# A helical minibinder against V-type ATP synthase subunit F

A methionine sits at the end of a short helix in bacterial V-type ATP synthase subunit F, beside the strands and loops that complete the site explored here with a 77-residue minibinder. Every structure and binding outcome below was computed, not measured.

Target sequence: MSYNKLAAIGEWSTVFPLKTMGIDEYPVQEIDDIPKLLRNLALSKEFGIIFVQENLLEQIEEVIAEFADKDLPAIILIPSVSGSEKLGVSIIRNTMKKAAGRDIMAEEGE

Starting binder: MSRLDRFLINFVRQLRRARRGKGSRRERRRAIEAVARRSRAEFLRLARSGISKEDQARVLSRMVRALIRELARLARE

This is the structural model for those sequences.
């Protein structure tokens, strides 16, 4: 039916291990147009959650805004296995903390 | 402590034990992945007990982040 699947967009090192969780992987090395892919996945109504590696945020902000008022799918930022640029990550985390509420990001602050 | 909180704490503990376990880096990565597969099956059973889609998304996102974090730590050893 609908919204039964999980997807993840990101670097191979980050998304390939997520197969263990039953998540369909979309490595960026194989994607020509990341915003278009994300929009198509969201519009398909197949995915309840779409994980996106946080360093891609600037490319997909408009797509995230398009789905901000909808209950599904949930578009959720994830860190990378390889790490991410410290400055860009800091800015993104503050923005997402405000948008998603403090509980999601607060549990990551060891 | 809720059932979901206990599940997440146990999941993180199992991941850390697997990362710090015996064997090569490749063997420990496989152990981490086995924890993830086993825990996915357990999560699906919990989800069928009537957990809202919102709560399912929150738990899954924390599981995914924990898995990525432990793999990143292993890669840097």
């Amino acid at each position: 039916m609908s919204y039964n699947k999980l997807a993840a967009i990101g670097e191979w090192s980050t998304v390939f291990p997520l197969k263990t969780m039953g998540i369909d992987e979309y490595p960026v090395q194989e994607i020509d147009d990341i915003p278009k892919l994300l929009r198509n996945l969201a519009l398909s109504k197949e995915f309840g959650i779409i994980f996106v590696q946080e360093n891609l945020l600037e490319q997909i902000e408009e797509v995230i805004a398009e789905f901000a008022d909808k209950d599904l799918p949930a578009i959720i930022l994830i860190p990378s296995v390889s790490g991410s640029e410290k400055l860009g990550v800091s800015i993104i985390r503050n923005t997402m903390k405000k948008a998603a509420g403090r509980d999601i990001m607060a549990e990551e602050g060891e | 402590m809720s059932r979901l909180d206990r599940f997440l704490i146990n999941f993180v503990r199992q991941l850390r034990r697997a990362r710090r376990g015996k064997g090569s880096r490749r063997e420990r990565r496989r152990a981490i992945e086995a924890v993830a597969r086993r825990s996915r099956a357990e999560f699906l059973r919990l989800a069928r007990s009537g957990i809202s889609k919102e709560d399912q998304a929150r738990v899954l996102s924390r599981m995914v982040r924990a898995l990525i974090r432990e793999l990143a730590r292993l890669a840097r050893e």

That methionine is the target's M21. In the starting model, binder helix 2 lay against target T20 and M21, while helix 3 ran across the same target helix and the neighboring strands. Each trial made one mutation in the binder and was compared with the current lead, initially the starting design.

## The strands and the target helix

The first trial, L60Q, changed a helix 3 leucine that rested against target L6. Predicted binding was impaired. The glutamine still reached L6, but a polar amide was probably a poorer partner for that hydrocarbon side chain.

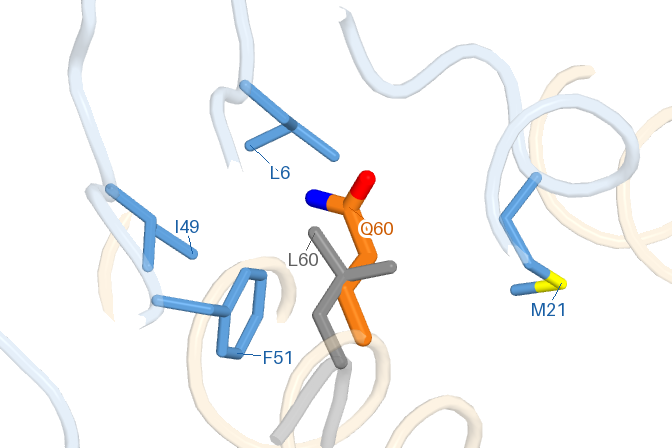
L60Q near target L6, M21, I49 and F51, with the old side chain gray, the new one orange and target residues blue. These views use one predicted model apiece and draw its polar contacts as dashes; the discussion ignores those that don't recur across predictions.

R37S shortened a helix 2 arginine that lay against target T20. The complex was predicted to form less readily. Serine only grazed T20, and although binder V64 and L67 gained contact with target M21, this apparently did not replace the cover given by arginine's long stem.

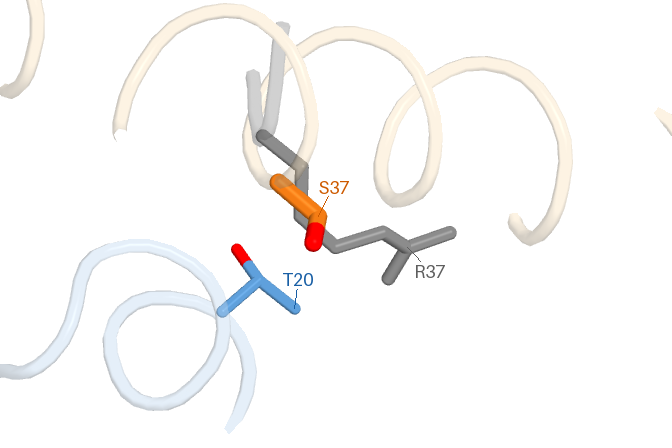
R37S beside target T20.

L71A trimmed the helix 3 leucine that met target P17. The calculation pointed to much weaker binding. Alanine still touched P17, but the binder shifted, bringing its L67 against target M21 and taking its I68 away from target S80. Leucine's bulk probably helped seat the helix over the proline ring.

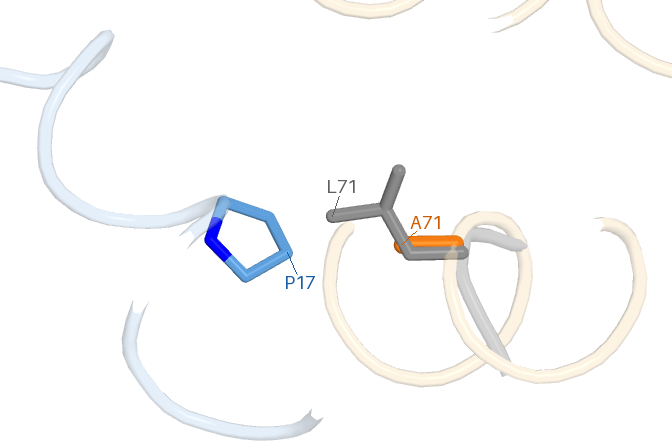
L71A at target P17, with the old binder laid onto the new pose.

## Helix 3 and the loop around P79

R69Q replaced an arginine with no steady target contact. In the model, the binder appeared to bind about as tightly. Glutamine made no lasting contact either, suggesting that the charge mattered little here. The lead was unchanged.

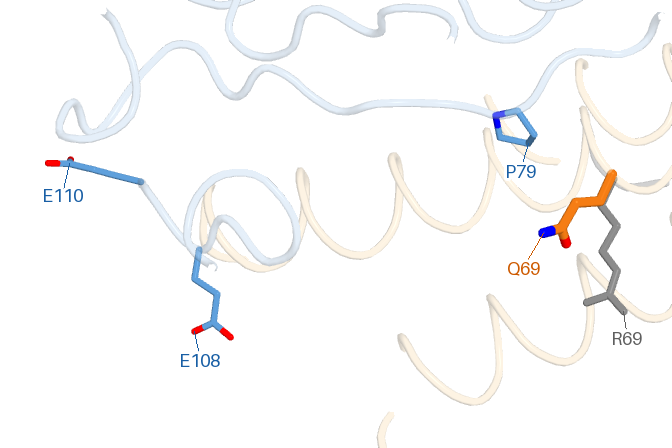
R69Q with target P79, E108 and E110.

I68G removed a side chain nestled among target T14, I78, P79, S80 and V81. Predicted binding was severely impaired, and the binder could no longer be placed with confidence. Glycine would leave this recess empty and could also loosen helix 3.

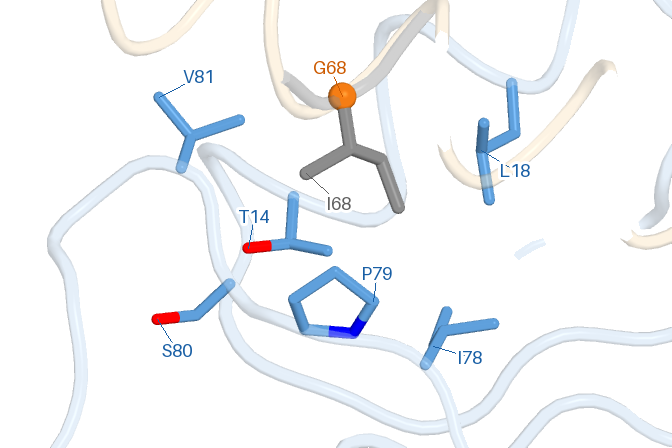
I68G laid onto the earlier design's pose, among target T14, L18, I78, P79, S80 and V81.

## Around T20 and M21

A36V enlarged a helix 2 alanine that just brushed target T20 and M21. The complex was expected to form far less readily. Valine made fuller contact with both residues, so contact alone did not explain the loss. Its branched side chain may have crowded a close approach, and valine also favors helices less than alanine does.

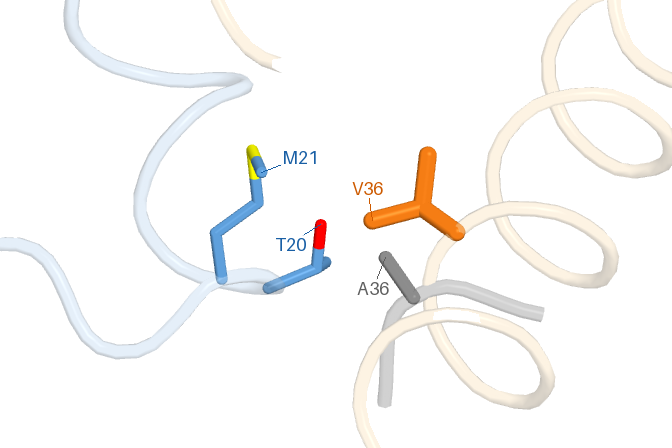
A36V facing target T20 and M21.

R40Q changed a helix 2 arginine that hydrogen-bonded to the backbone of target M21 and lay against M21 and G22. The prediction was for weaker binding. Glutamine kept the hydrogen bond and the M21 contact but lost G22, and the binder shifted, with its A36, V64 and L67 settling against M21. Arginine's reach or charge may have suited the end of this helix, where backbone carbonyls are exposed.

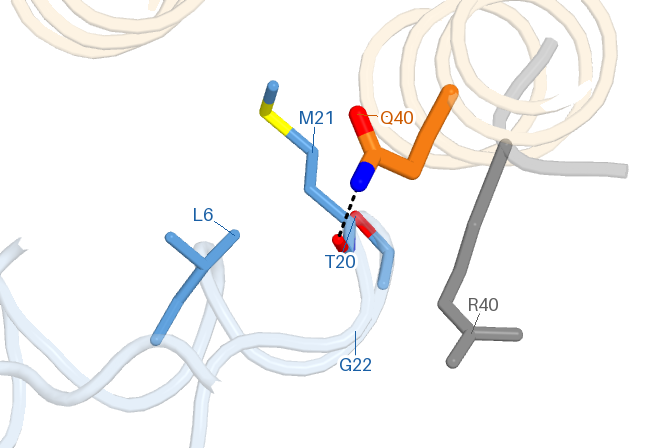
R40Q near target L6, T20, M21 and G22.

## The middle of helix 3

I68P returned to the isoleucine lodged between target T14 and the stretch from I78 to V81. The modelled binder appeared to bind far less tightly. Proline touched T14 and L18 but abandoned that stretch. The pose shifted, binder L67 moved against target P17 and M21, and binder R65 lost its hydrogen bond to the backbone of target L77. Like glycine, proline probably both underfilled the recess and disturbed the helix.

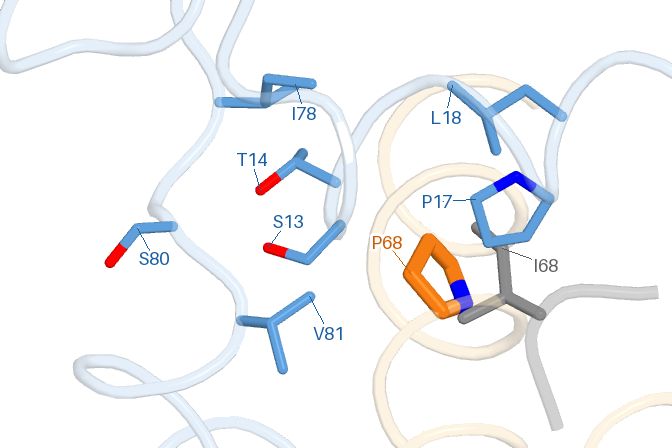
I68P among target S13, T14, P17, L18, I78, S80 and V81.

L67S replaced a leucine that only skimmed target P17, L18, T20 and M21. Computed binding was greatly impaired, and no reliable placement emerged. Such light contacts hardly explained the size of the effect. The leucine may have sheltered this largely apolar patch or supported the binder's own fold.

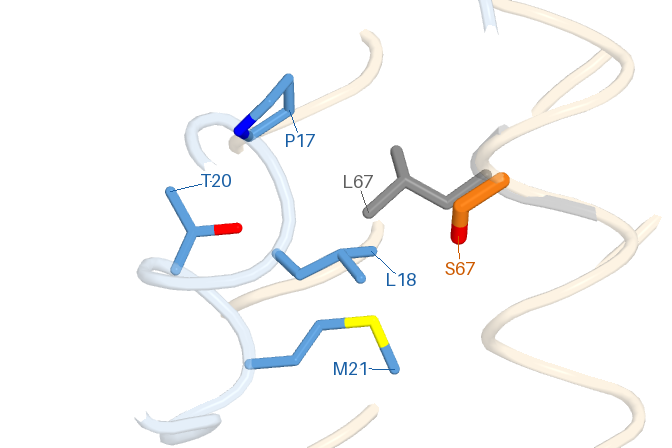
L67S over target P17, L18, T20 and M21.

## The P17–M21 face

E33H changed a helix 2 glutamate that rested against target T20. The complex was predicted to form much less readily. Histidine reached both P17 and T20, and binder L67 gained contact with target M21. The added contacts did not account for the loss, though a rigid, polar ring may have fitted this surface badly.

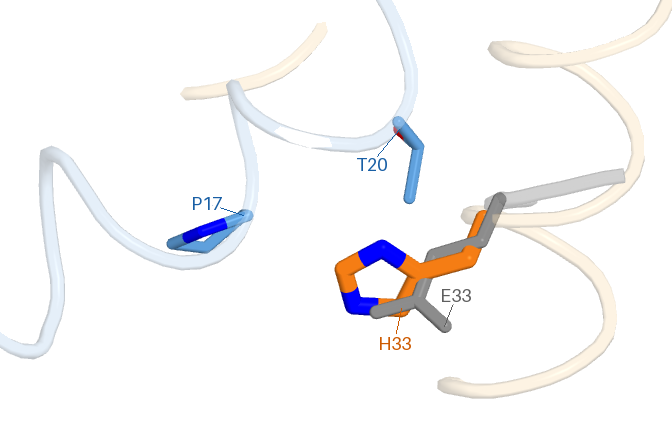
E33H beside target P17 and T20.

E33L replaced the same glutamate at target T20 with leucine. Here the model gave reason to expect stronger binding, and the variant became the current lead. Leucine covered P17 and T20, while binder V64 and L67 gained contact with target M21. Histidine had reached the same target residues, so the difference probably lay in shape and polarity: a flexible hydrocarbon could match the proline ring and threonine methyl without burying polar atoms.

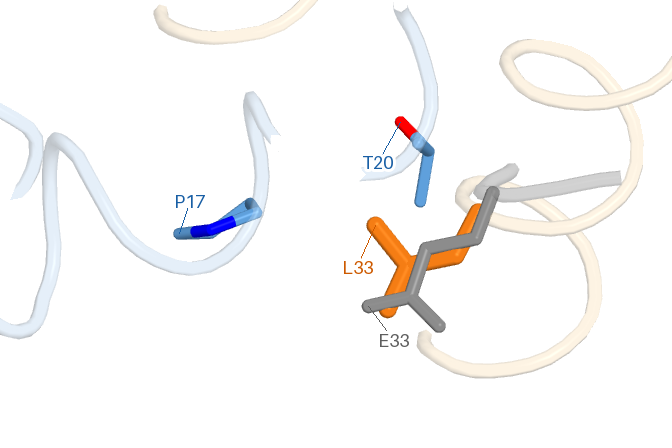
E33L beside target P17 and T20.

M63F, made on the lead carrying L33, changed a helix 3 methionine that lay against target M21. The binder appeared to bind less tightly in the prediction. Phenylalanine kept that contact, and binder A36, L60 and S61 gained contacts with target M21, I49 and I76, respectively. However, binder R37 left T20 and L67 left M21. The stiff ring may have redistributed packing that methionine accommodated more easily.

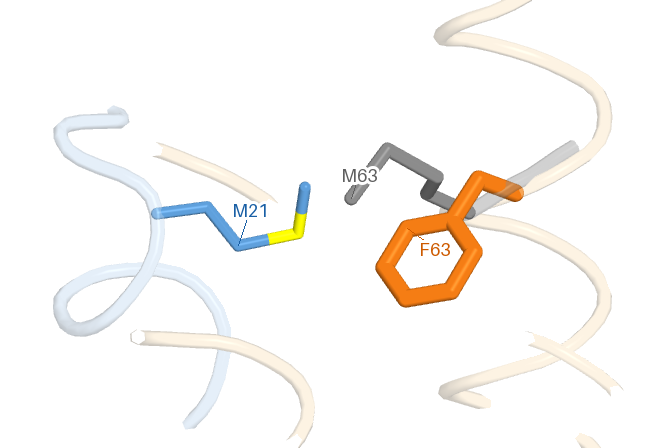
M63F against target M21.

## The rim near F16

R29Y replaced a helix 2 arginine that made glancing contact with target P17. Predicted binding was improved, and Y29 joined L33 in the current lead. Tyrosine only brushed F16 and P17, so the contacts offered little explanation. A broad aromatic ring may have suited the edge of this apolar patch better than a charged side chain.

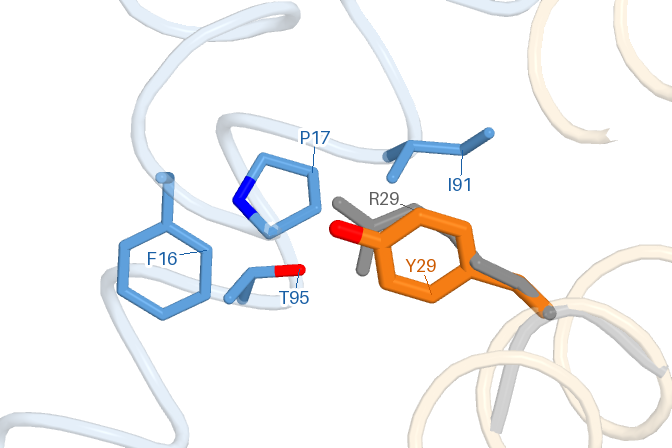
R29Y near target F16, P17, I91 and T95, with the old binder laid onto the new pose.

Y29I then exchanged that tyrosine, lightly touching target F16 and P17, for isoleucine. The complex was expected to form far less readily. Isoleucine met target I92 and T95 instead. Binder R25 and A75 picked up target I91 and G88, but R37 lost target T20, and binder R26 came close to the like-charged target K98. Hydrophobicity alone was evidently insufficient, and the rearranged contacts may have been a poorer fit.

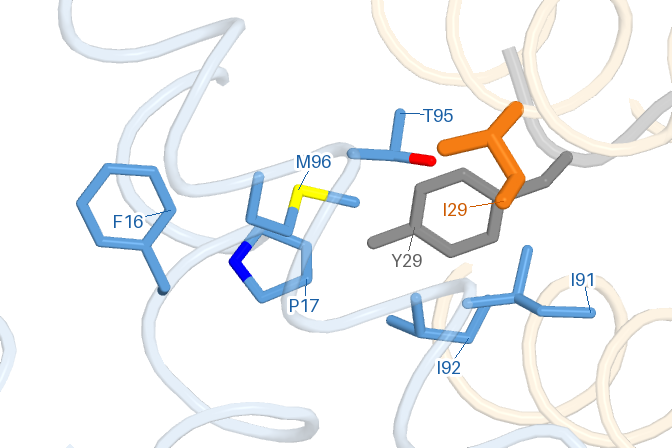
Y29I with target F16, P17, I91, I92, T95 and M96.

## The C-terminal end of helix 3

R73A removed an arginine that had no lasting contact with the target. Binding was predicted to be neither stronger nor weaker. Alanine also stayed clear of the target, as would be expected of a position outside the interface, and the mutation was not kept.

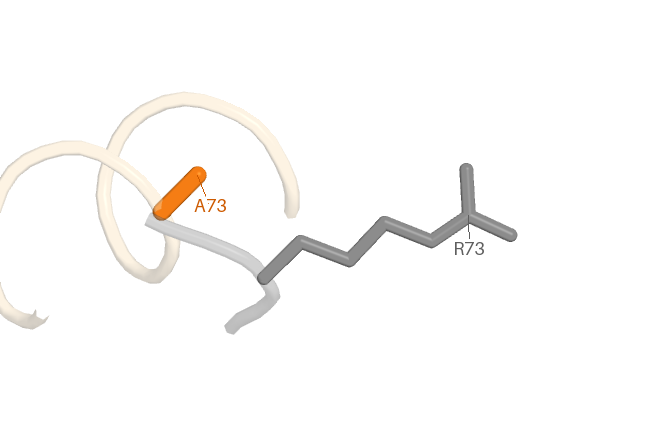
R73A, with no target residue close enough to be drawn.

A75V enlarged an alanine that grazed target V81. The modelled binder appeared to bind about as tightly. Valine reached target M96, but this peripheral contact apparently added little, and the lead retained alanine.

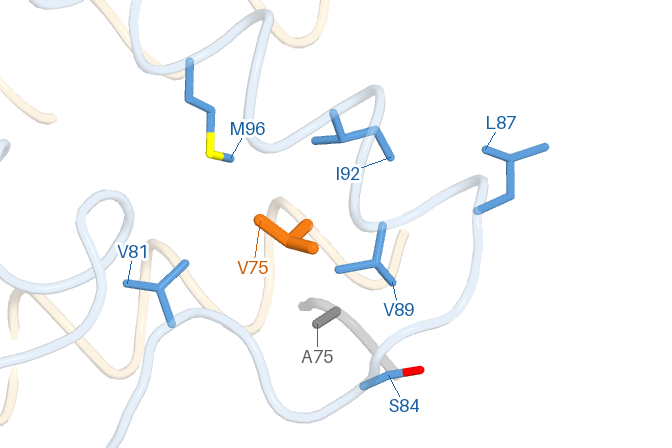
A75V near target V81, S84, L87, V89, I92 and M96.

R69Y put an aromatic ring in place of the arginine at 69, which still had no steady partner on the target. Predicted binding was preserved. The pose shifted, yet tyrosine found no lasting contact, consistent with the indifference seen with glutamine. The lead kept arginine.

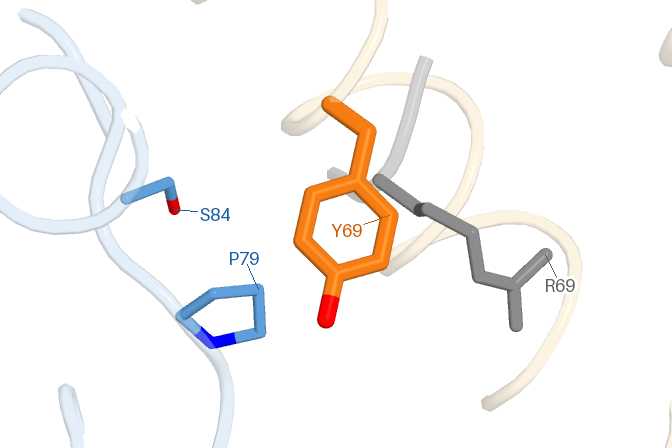
R69Y with target P79 and S84.

## The whole interface

The best design carried E33L and R29Y. Its predicted binding was far better than that of the starting binder, and its interface was modelled with confidence.

Final binder: MSRLDRFLINFVRQLRRARRGKGSRRERYRAILAVARRSRAEFLRLARSGISKEDQARVLSRMVRALIRELARLARE

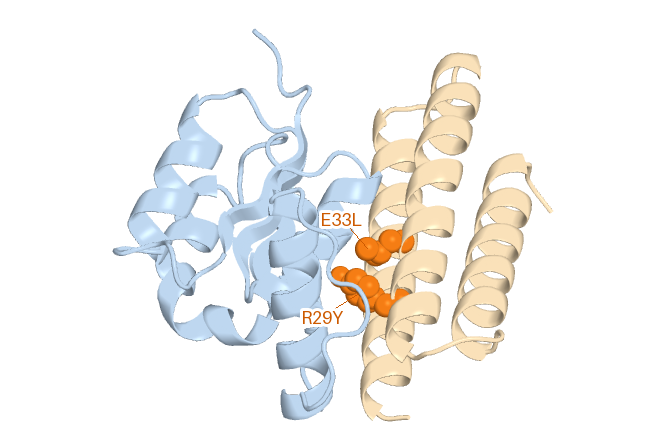
The final complex, with the target pale blue, the binder pale orange and the side chains changed by R29Y and E33L shown as orange spheres.

The predictions favored apolar side chains closely fitted to the target's P17–M21 face: binder leucines at 33, 67 and 71, and a flexible methionine at 63. Binder I68 filled the recess between target T14 and I78–V81, and L60 covered target L6. Long arginines were preferred at 37, over T20, and at 40, by the M21 backbone. Alanine was favored over valine at 36, and tyrosine over arginine or isoleucine at 29. Binder V64 against target L18, M21 and F51, R65 at the L77 backbone, and A72 against V81 also contributed contacts, but were never varied.

The models argued against shrinking the side chains at 37, 40, 68 or 71, putting proline at 68, making 60 or 67 polar, or introducing histidine at 33 or phenylalanine at 63. Positions 69, 73 and 75 tolerated the changes tried without gain. Throughout, the predictions favored suitable shape and chemistry over simply touching more of the target.